# Nanobody design against a TACK group bacteriocin-protection protein

The target is a bacteriocin-protection protein from the TACK group of archaea, and the sequence used may be a single domain of it. The binding site is a mostly helical surface with a short loop, where a hydrophobic patch lies among charged side chains.

Target sequence: MSEPIGKEFLNREEWRKWLEDNSFCENEVWVIIRKKKSGRKGLQYPEAVEEAICFGWIDSKMQSLDISSFRQRFSPRKKGSIWSKINKETAEKMIQEGKMMASGFEKVNEAKSNGKWAIAYSSKTAPAIPNDLARALKENEPAWSNFKTFSNSTKLQYIYWIINTKKDETRRKRINAVVKKASQKRVTQV

Starting nanobody (VHH, 125 residues): QVQLQESGGGLVQAGGSLRLSCAASGGTKSIYQMGWFRQAPGKEREFVAASFWSVDFTYYADSVRGRFTISRDNAKNTVYLEMNSLKPEDTAVYYCAARLSRTRRRRSSGRTFFWGQGTQVTVSS

Structure prediction before any mutation:
Amino acid sequence: MSEPIGKEFLNREEWRKWLEDNSFCENEVWVIIRKKKSGRKGLQYPEAVEEAICFGWIDSKMQSLDISSFRQRFSPRKKGSIWSKINKETAEKMIQEGKMMASGFEKVNEAKSNGKWAIAYSSKTAPAIPNDLARALKENEPAWSNFKTFSNSTKLQYIYWIINTKKDETRRKRINAVVKKASQKRVTQV
Amino acid sequence: QVQLQESGGGLVQAGGSLRLSCAASGGTKSIYQMGWFRQAPGKEREFVAASFWSVDFTYYADSVRGRFTISRDNAKNTVYLEMNSLKPEDTAVYYCAARLSRTRRRRSSGRTFFWGQGTQVTVSS
């Protein structure tokens, strides 16, 4: 049994209808997007993200299909995920336009209740690394070098996992886990 | 076509209360969401509150949370906004809005989101 490479939508309204019908019971969908320079009509990436956010979904992986098209993976936002400033602003826009659905509001409520909304990050600003984490990483090169290459979203997830503890022993264990993970990231290049 | 009629606006002193109503008519059986927006003079229209029928869910803008309550009467297709502890900054035209389920619609050109005409709320200091 083979699945299609992805689904293609004529416009944002067809994509929204698919989300209405499927977002509560599906784990993912790959959306085929034709680049604007191709001259072809179809759903565009910004519109796809806006509608996905309305249903508590988020974009992730992208794969080029050819010179004029790519496919974009969409899936439900995972519990506790970090919010980018762009996604926060997009959610606010959808609320103001009256497009936000209950499932989208629930993800906003979760982000507000766990602090992720207030601290929504900019992808261009590197997060501050706690001194104890930085020290542990530097003592275990190549972990420090590898950690510095992680996306800002990934760095923030580890940082918030570490600082969101009450016991020093738990914090130390989490720091050690991050150091181990960062050490495994390093691949020797020839 | 869905039609929305707001009522209950008026002049009230700071700290006072008002209750807005919005009755929906025409083609109402596919409504699954109703809500309130407001627009102060010289400002963009802003979200106030939403109520969803299918999942018994409500949501409030931060500026009104704890002071305003949205409720509904499904038999009358009516949504209410109970506004307490009113402030001068709550002065605005308040608009009701409704959204229809696209799942039951076949027309590609049909509107799914409707606004009322608005009702003025003025809060004096």

All structures and binding outcomes here are computed predictions, and none has been measured in an experiment. Numbering is sequential along each chain and follows no antibody scheme.

In the starting design, the binder's Phe47 (framework) and Phe52, Phe57 and Tyr59 (CDR2) gather around the target's Phe105. Tyr32 in CDR1 rests on target Met101, while CDR3 reaches target Gly98 and Glu13. Each mutant is built on and compared with the template, meaning the best design so far.

## 1. R102Y + F113W

With R102Y + F113W, predicted binding is greatly reduced. In the template's CDR3, Arg102 forms a salt bridge with target Glu13 and Phe113 lies against target Gly98. The mutant has no reliable pose, so its contacts cannot be read. Tyrosine removes the charge and tryptophan adds bulk against the target's loop, and either could be responsible.

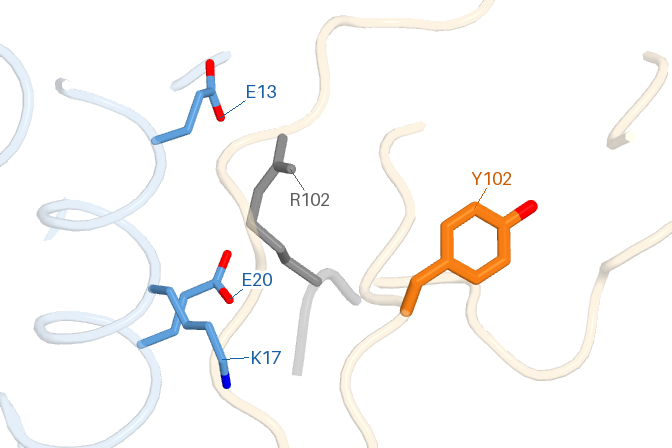
R102Y overlaid on the template's pose near target Glu13, Lys17 and Glu20, with the old side chain gray, the new one orange and target residues blue. In every panel, a dashed line is a polar contact in that particular model; the description keeps to bonds found in a majority of the models.

## 2. A50K + Y59H

The CDR2 pair A50K + Y59H is computed to be very unfavorable. The binder's Ala50 only grazes target Phe105, while Tyr59 packs against target Phe105 and Asn109 and hydrogen bonds to Lys112. The mutant cannot be placed with confidence. Lysine may force a charge into a hydrophobic area, and the smaller histidine may not span tyrosine's contacts.

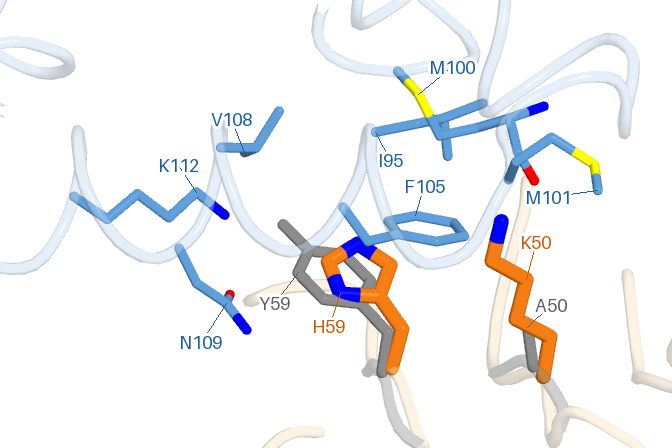
Y59H and A50K overlaid on the template's pose, with target Ile95, Met101, Phe105, Asn109 and Lys112.

## 3. F57L + S108Y

Predicted affinity is higher for F57L + S108Y, which becomes the template. In CDR2, Leu57 keeps phenylalanine's contacts with target Ala102 and Glu106 but leaves Phe105. In CDR3, Ser108 had no stable partner, whereas Tyr108 lays its ring against target Glu20, Asp21 and Phe24.

The pose also shifts. The binder's Tyr32 gains a hydrogen bond to the backbone of target Ala102, and Tyr59 now reaches target Ile95 and Val108. The added CDR3 surface and the reseating are both plausible causes, and the two substitutions cannot be credited separately.

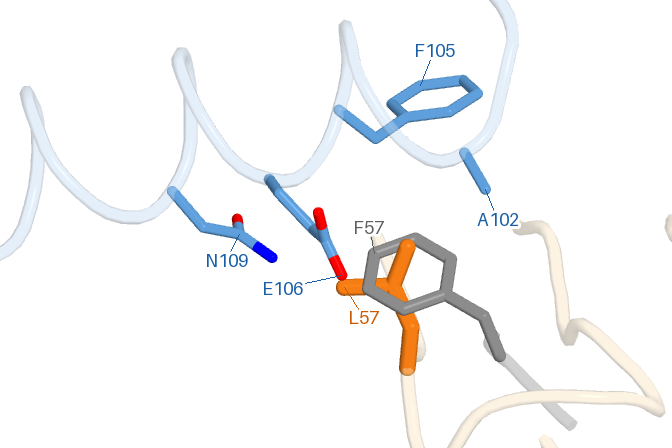
F57L beside target Ala102, Phe105, Glu106 and Asn109.

## 4. F52V + Y59W

F52V + Y59W has a strongly negative predicted effect. The binder's Phe52 covers target Met101, Ala102 and Phe105, and Tyr59 now stretches from target Ile95 to Lys112. No dependable pose is found for the mutant. Valine probably leaves a gap, while tryptophan is bulkier than tyrosine and lacks its hydroxyl.

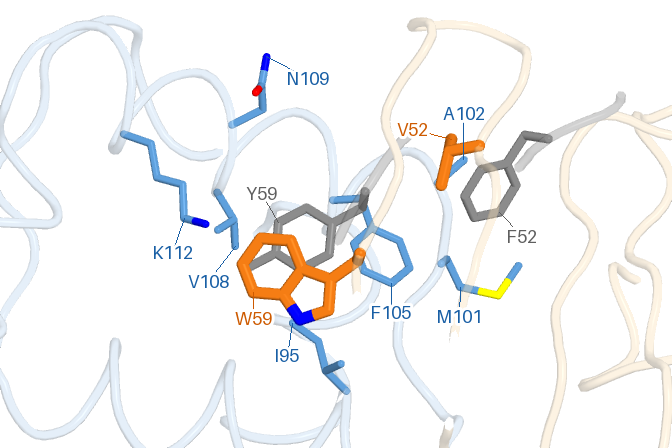
Y59W and F52V near target Ile95, Met101, Phe105, Val108 and Lys112.

## 5. V55F + T58R

Predicted binding is essentially unchanged by V55F + T58R, and neither substitution is kept. In CDR2, Phe55 packs against target Ala102, which valine only brushed, but the extra contact brings no evident gain. Arg58 keeps threonine's hydrogen bond to target Asn109. That bond uses the binder's backbone, which may explain why such a different side chain is tolerated.

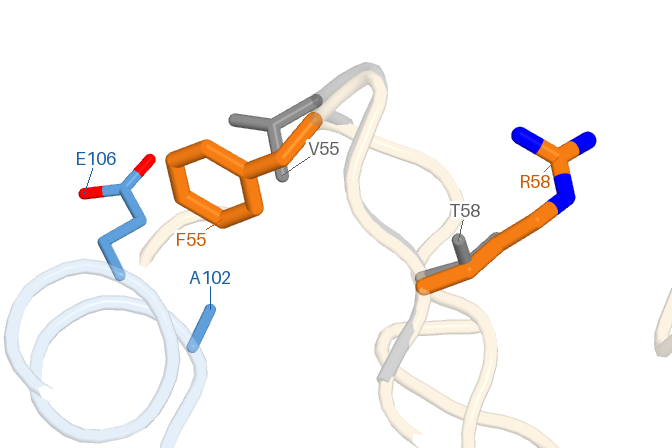
T58R and V55F with target Ala102 and Glu106.

## 6. Y108I + F113H

For Y108I + F113H, predicted affinity is much lower. The binder's Ile108 loses the hold that tyrosine had on target Glu20, Asp21 and Phe24, presumably because it is too short. His113 still sits on target Gly98. The visible loss is at position 108, though a more polar ring at 113 may also carry a cost.

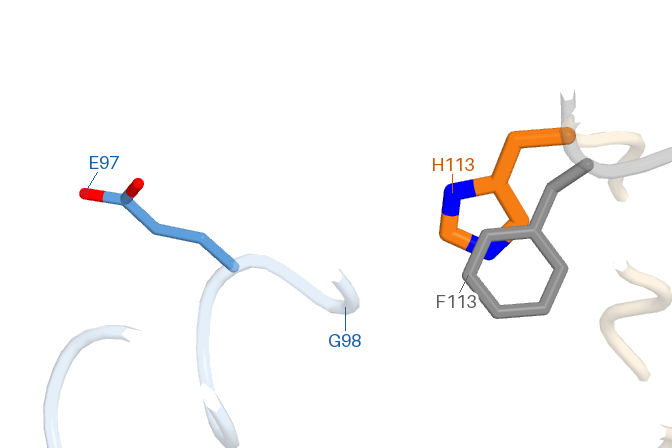
F113H next to target Glu97 and Gly98.

## 7. F52L + Y59N

Combining F52L + Y59N sharply reduces predicted binding. The template's two CDR2 rings flank target Phe105, and without them the model settles on no trustworthy pose. Leucine stays hydrophobic but lacks a flat face. Asparagine can hydrogen bond, yet seems too short and polar to cover target Ile95 and Val108.

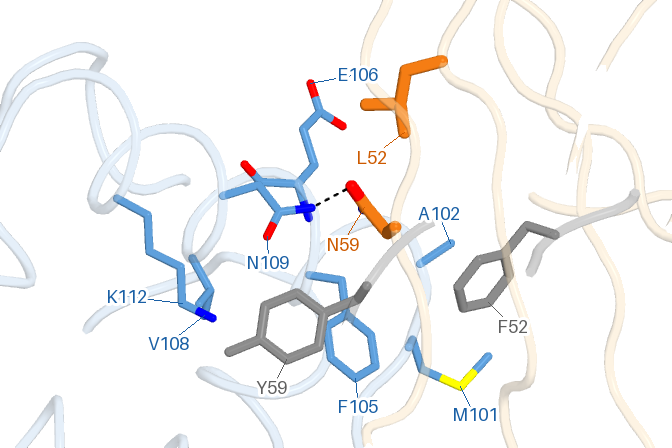
Y59N and F52L with target Met101, Ala102, Phe105, Val108 and Lys112.

## 8. R105G + T112L

R105G + T112L is computed to be favorable, and both substitutions are carried forward. Neither CDR3 position has a lasting target contact before or after. The binder's Arg102 even loses a salt bridge that it makes with target Asp21 in the previous template. The contacts do not explain the gain, which might come from a change in the loop's shape or charge.

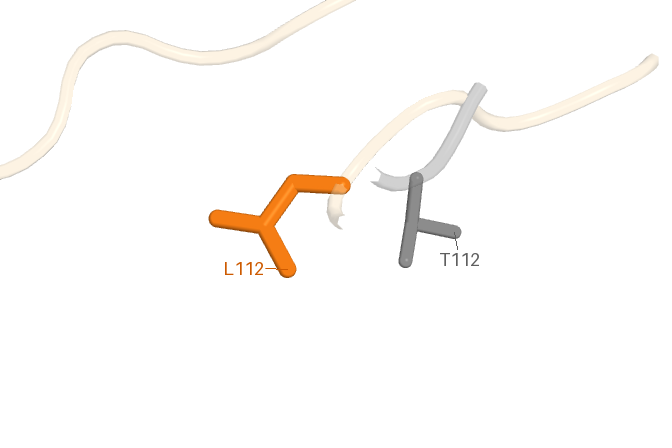
T112L, with no target residue near enough to be drawn.

## 9. Y59R + S109E

Predicted affinity is far lower with Y59R + S109E. The binder's Tyr59 packs across the hydrophobic patch and hydrogen bonds to target Lys112, while Ser109 in CDR3 just skims target Glu20. The mutant's placement is uncertain. Both substitutions could bring like charges together: arginine near the target's lysine, and glutamate near its glutamate.

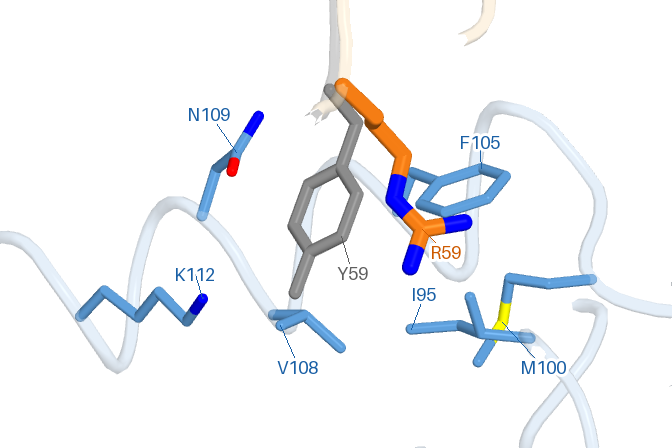
Y59R overlaid on the template's pose, with target Ile95, Phe105, Val108, Asn109 and Lys112.

## 10. Y32S + L57Y

The predicted effect of Y32S + L57Y is large and negative. In CDR1, Ser32 loses both the packing on target Met101 and the hydrogen bond to the Ala102 backbone. The binder's Tyr57 keeps target Glu106 but trades Ala102 for Phe105, and Tyr59 slips off target Ile95 and Val108. This resembles a reversal of mutant 3, so a ring at 57 may hinder that seating, although the loss of Tyr32 could be enough alone.

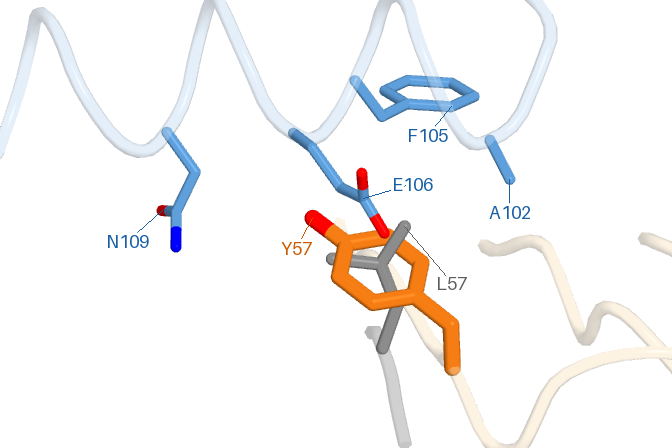
L57Y beside target Ala102, Phe105, Glu106 and Asn109.

## 11. F52Y + S109Y

F52Y + S109Y leaves predicted binding heavily reduced. No credible pose emerges, although the binder's position 52 gains only a hydroxyl. The pocket formed by target Met101, Ala102 and Phe105 may have no room or partner for that group. Alternatively, the binder's Tyr109 may be too large where serine only skirted target Glu20.

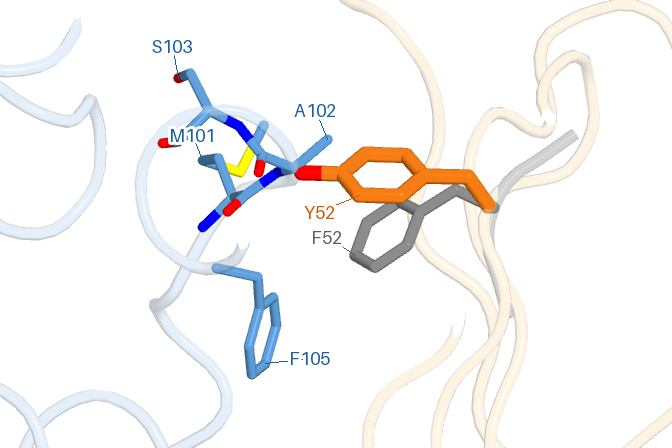
F52Y overlaid on the template's pose, with target Met101, Ala102, Ser103 and Phe105.

## 12. R107K + F113L

With R107K + F113L, predicted binding is improved, and the mutant becomes the template. In CDR3, Lys107 gives up arginine's marginal contacts with target Lys17 and Asp21. Leu113 packs against target Gly98, which phenylalanine was only grazing in the previous template.

Nearby, the binder's Arg102 regains its salt bridge with target Asp21 and packs on Glu20, and Tyr108 gains contact with target Lys17. The pair appears to let CDR3 settle more closely on this charged helix, though the share of each substitution is unknown.

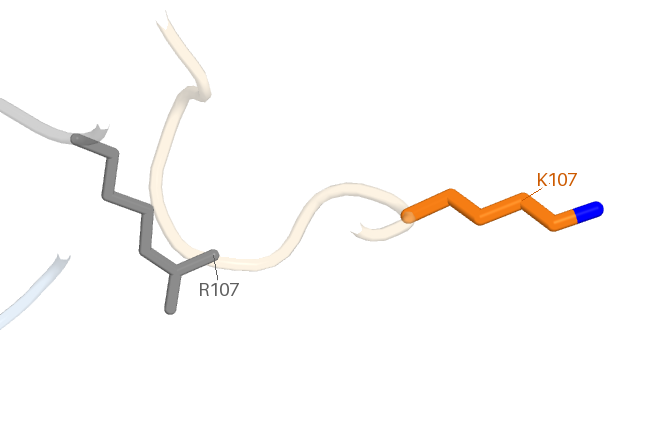
R107K with the earlier binder overlaid on the new pose and no target residue near enough to be drawn.

## 13. Y32V + R102P

Y32V + R102P lowers predicted affinity. The binder's Val32 cannot replace tyrosine's contacts with target Met101 and Ala102. Arg102 lay along target Lys17 and Glu20 and paired with Asp21, whereas Pro102 only brushes Glu20. The binder's Tyr108 also leaves target Lys17. Removing the like charge near Lys17 evidently does not make up for these losses.

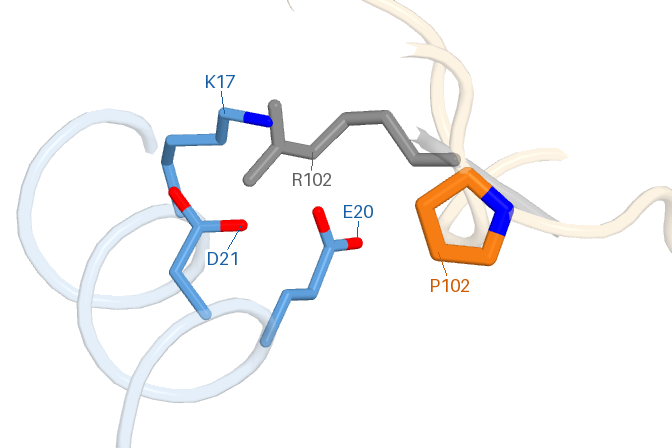
R102P near target Lys17, Glu20 and Asp21.

## 14. Y32F + R102I

Y32F + R102I is computed to be highly unfavorable. The binder's Phe32 keeps the ring yet holds no stable contact, suggesting that tyrosine's hydroxyl helps fix it against the target. Ile102 loses all of arginine's contacts, including the salt bridge. The binder's Thr58 also lets go of target Asn109, and Arg111 of target Arg16, so the disturbance spreads beyond the substituted positions.

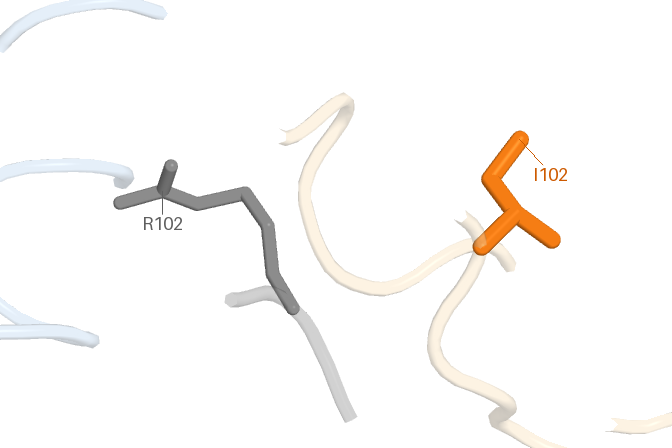
R102I with the earlier binder overlaid on the new pose and no target residue near enough to be drawn.

## 15. L57G + R104Y

Predicted binding is much reduced in L57G + R104Y. The binder's Gly57 has no side chain to rest on target Ala102 and Glu106, while CDR3 position 104 makes no steady contact with either residue type in place. The hydrogen bonds from the binder's Tyr32 and Thr58 disappear, and Tyr59 leaves target Ile95. Leu57 probably supports the seating of CDR2, but an indirect effect of Tyr104 is possible.

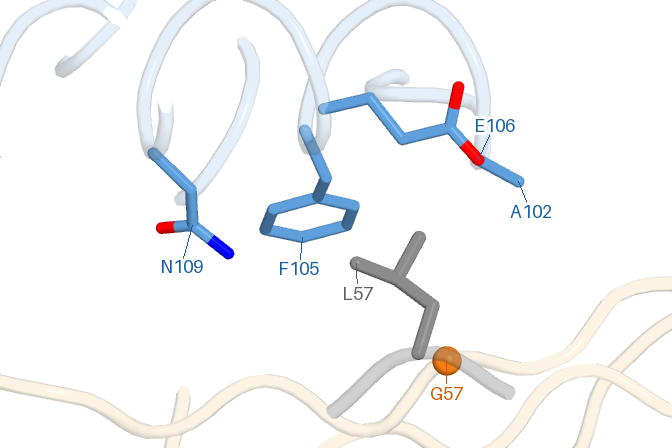
L57G beside target Ala102, Phe105, Glu106 and Asn109.

## 16. Y32R + F52L

Y32R + F52L gives a much lower predicted affinity. The binder's Arg32 finds no stable partner, and Leu52 keeps target Ala102 and Phe105 but not Met101, so both positions release that methionine. The binder's Gln33 gains hydrogen bonds to the backbone of target Met100 and Ala102. These apparently cannot offset the losses, which extend to Leu57 on target Ala102, Thr58 on target Asn109 and the binder's Arg102 salt bridge.

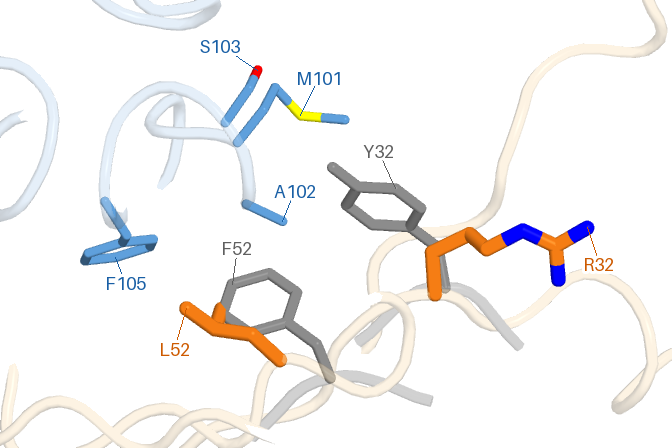
F52L and Y32R with target Met101, Ala102, Ser103 and Phe105.

## 17. F52S + Y59E

For F52S + Y59E, the predicted effect is severely negative. Both CDR2 rings around target Phe105 give way to polar side chains, and no convincing pose remains. Glutamate could in principle pair with target Lys112, but neither it nor serine is suited to covering the hydrophobic patch.

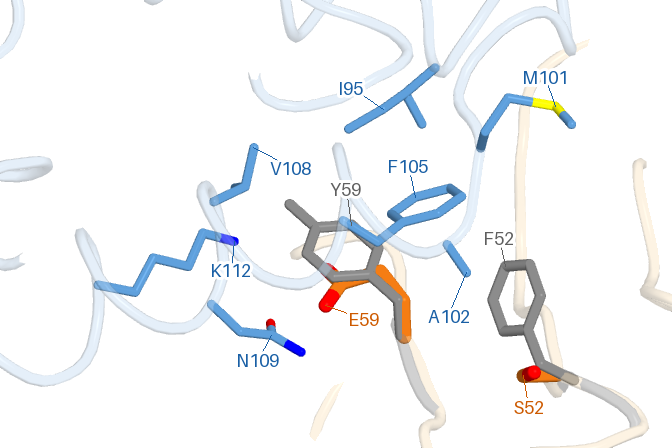
Y59E and F52S overlaid on the template's pose, with target Ile95, Met101, Phe105, Val108 and Lys112.

## 18. R102K + G110E

R102K + G110E leaves predicted binding about the same, so the template is retained. The binder's Lys102 preserves the salt bridge with target Asp21, though not arginine's packing on Lys17 and Glu20. In CDR3, Glu110 drops glycine's faint contacts with target Arg16, Glu20 and Met101, and Arg111 leaves target Arg16. The charge at binder position 102 seems to matter more than this packing.

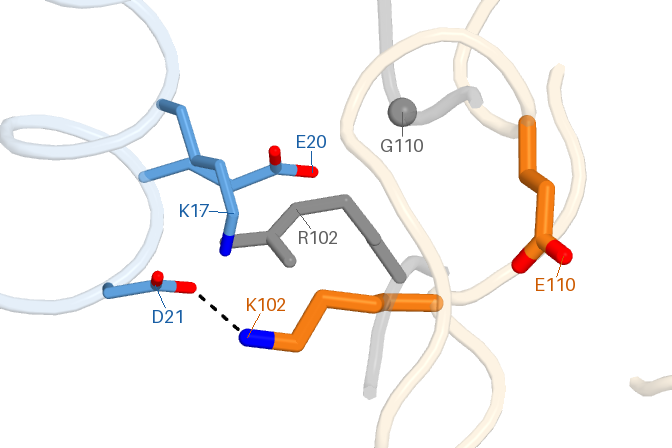
R102K and G110E with target Lys17, Glu20 and Asp21.

## What the target wants from a binder

The best design is mutant 12, which carries F57L + R105G + R107K + S108Y + T112L + F113L. Its predicted binding is greatly improved over the start, and its interface is modelled with confidence.

Final sequence: QVQLQESGGGLVQAGGSLRLSCAASGGTKSIYQMGWFRQAPGKEREFVAASFWSVDLTYYADSVRGRFTISRDNAKNTVYLEMNSLKPEDTAVYYCAARLSRTRGRKYSGRLLFWGQGTQVTVSS

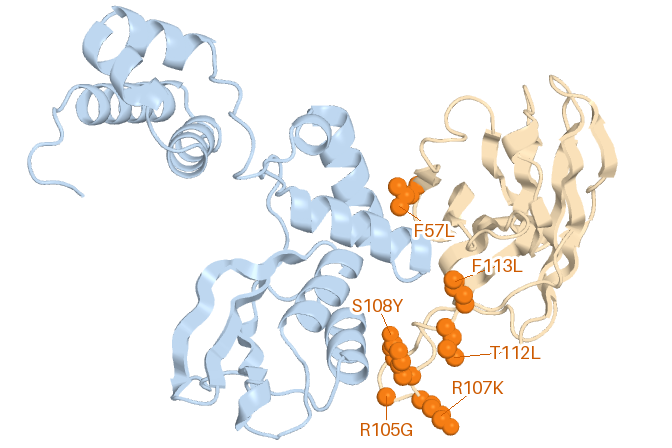
The final complex, with the target pale blue, the binder pale orange and side chains that differ from the start shown as orange spheres.

The predictions favor an aromatic core around target Ile95, Met101 and Phe105. The binder supplies Phe52 as a nonpolar ring, and Tyr59 and Tyr32 as rings that also hydrogen bond, to target Lys112 and the Ala102 backbone respectively. Every mutant altering one of these has lower predicted affinity, although each includes a second substitution. A medium hydrophobic side chain, leucine, suits binder position 57. The framework also contributes, though it is never varied: Phe47 on target Ile95, Gln96 and Phe105, Phe37 on target Gly98, and Asp62 paired with target Lys112.

In CDR3, the predictions favor arginine or lysine at 102 to pair with target Asp21, and leucine at 113 against target Gly98. Tyrosine suits position 108, where it ends up packing on target Arg16 and Lys17 and hydrogen bonding to Arg16. Binder positions 55, 58 and 110 appear more tolerant.

The changes to avoid, on these predictions, are replacing the core rings even with close analogues, stripping the side chain from binder position 57, shortening Tyr108 and removing the positive charge at binder position 102.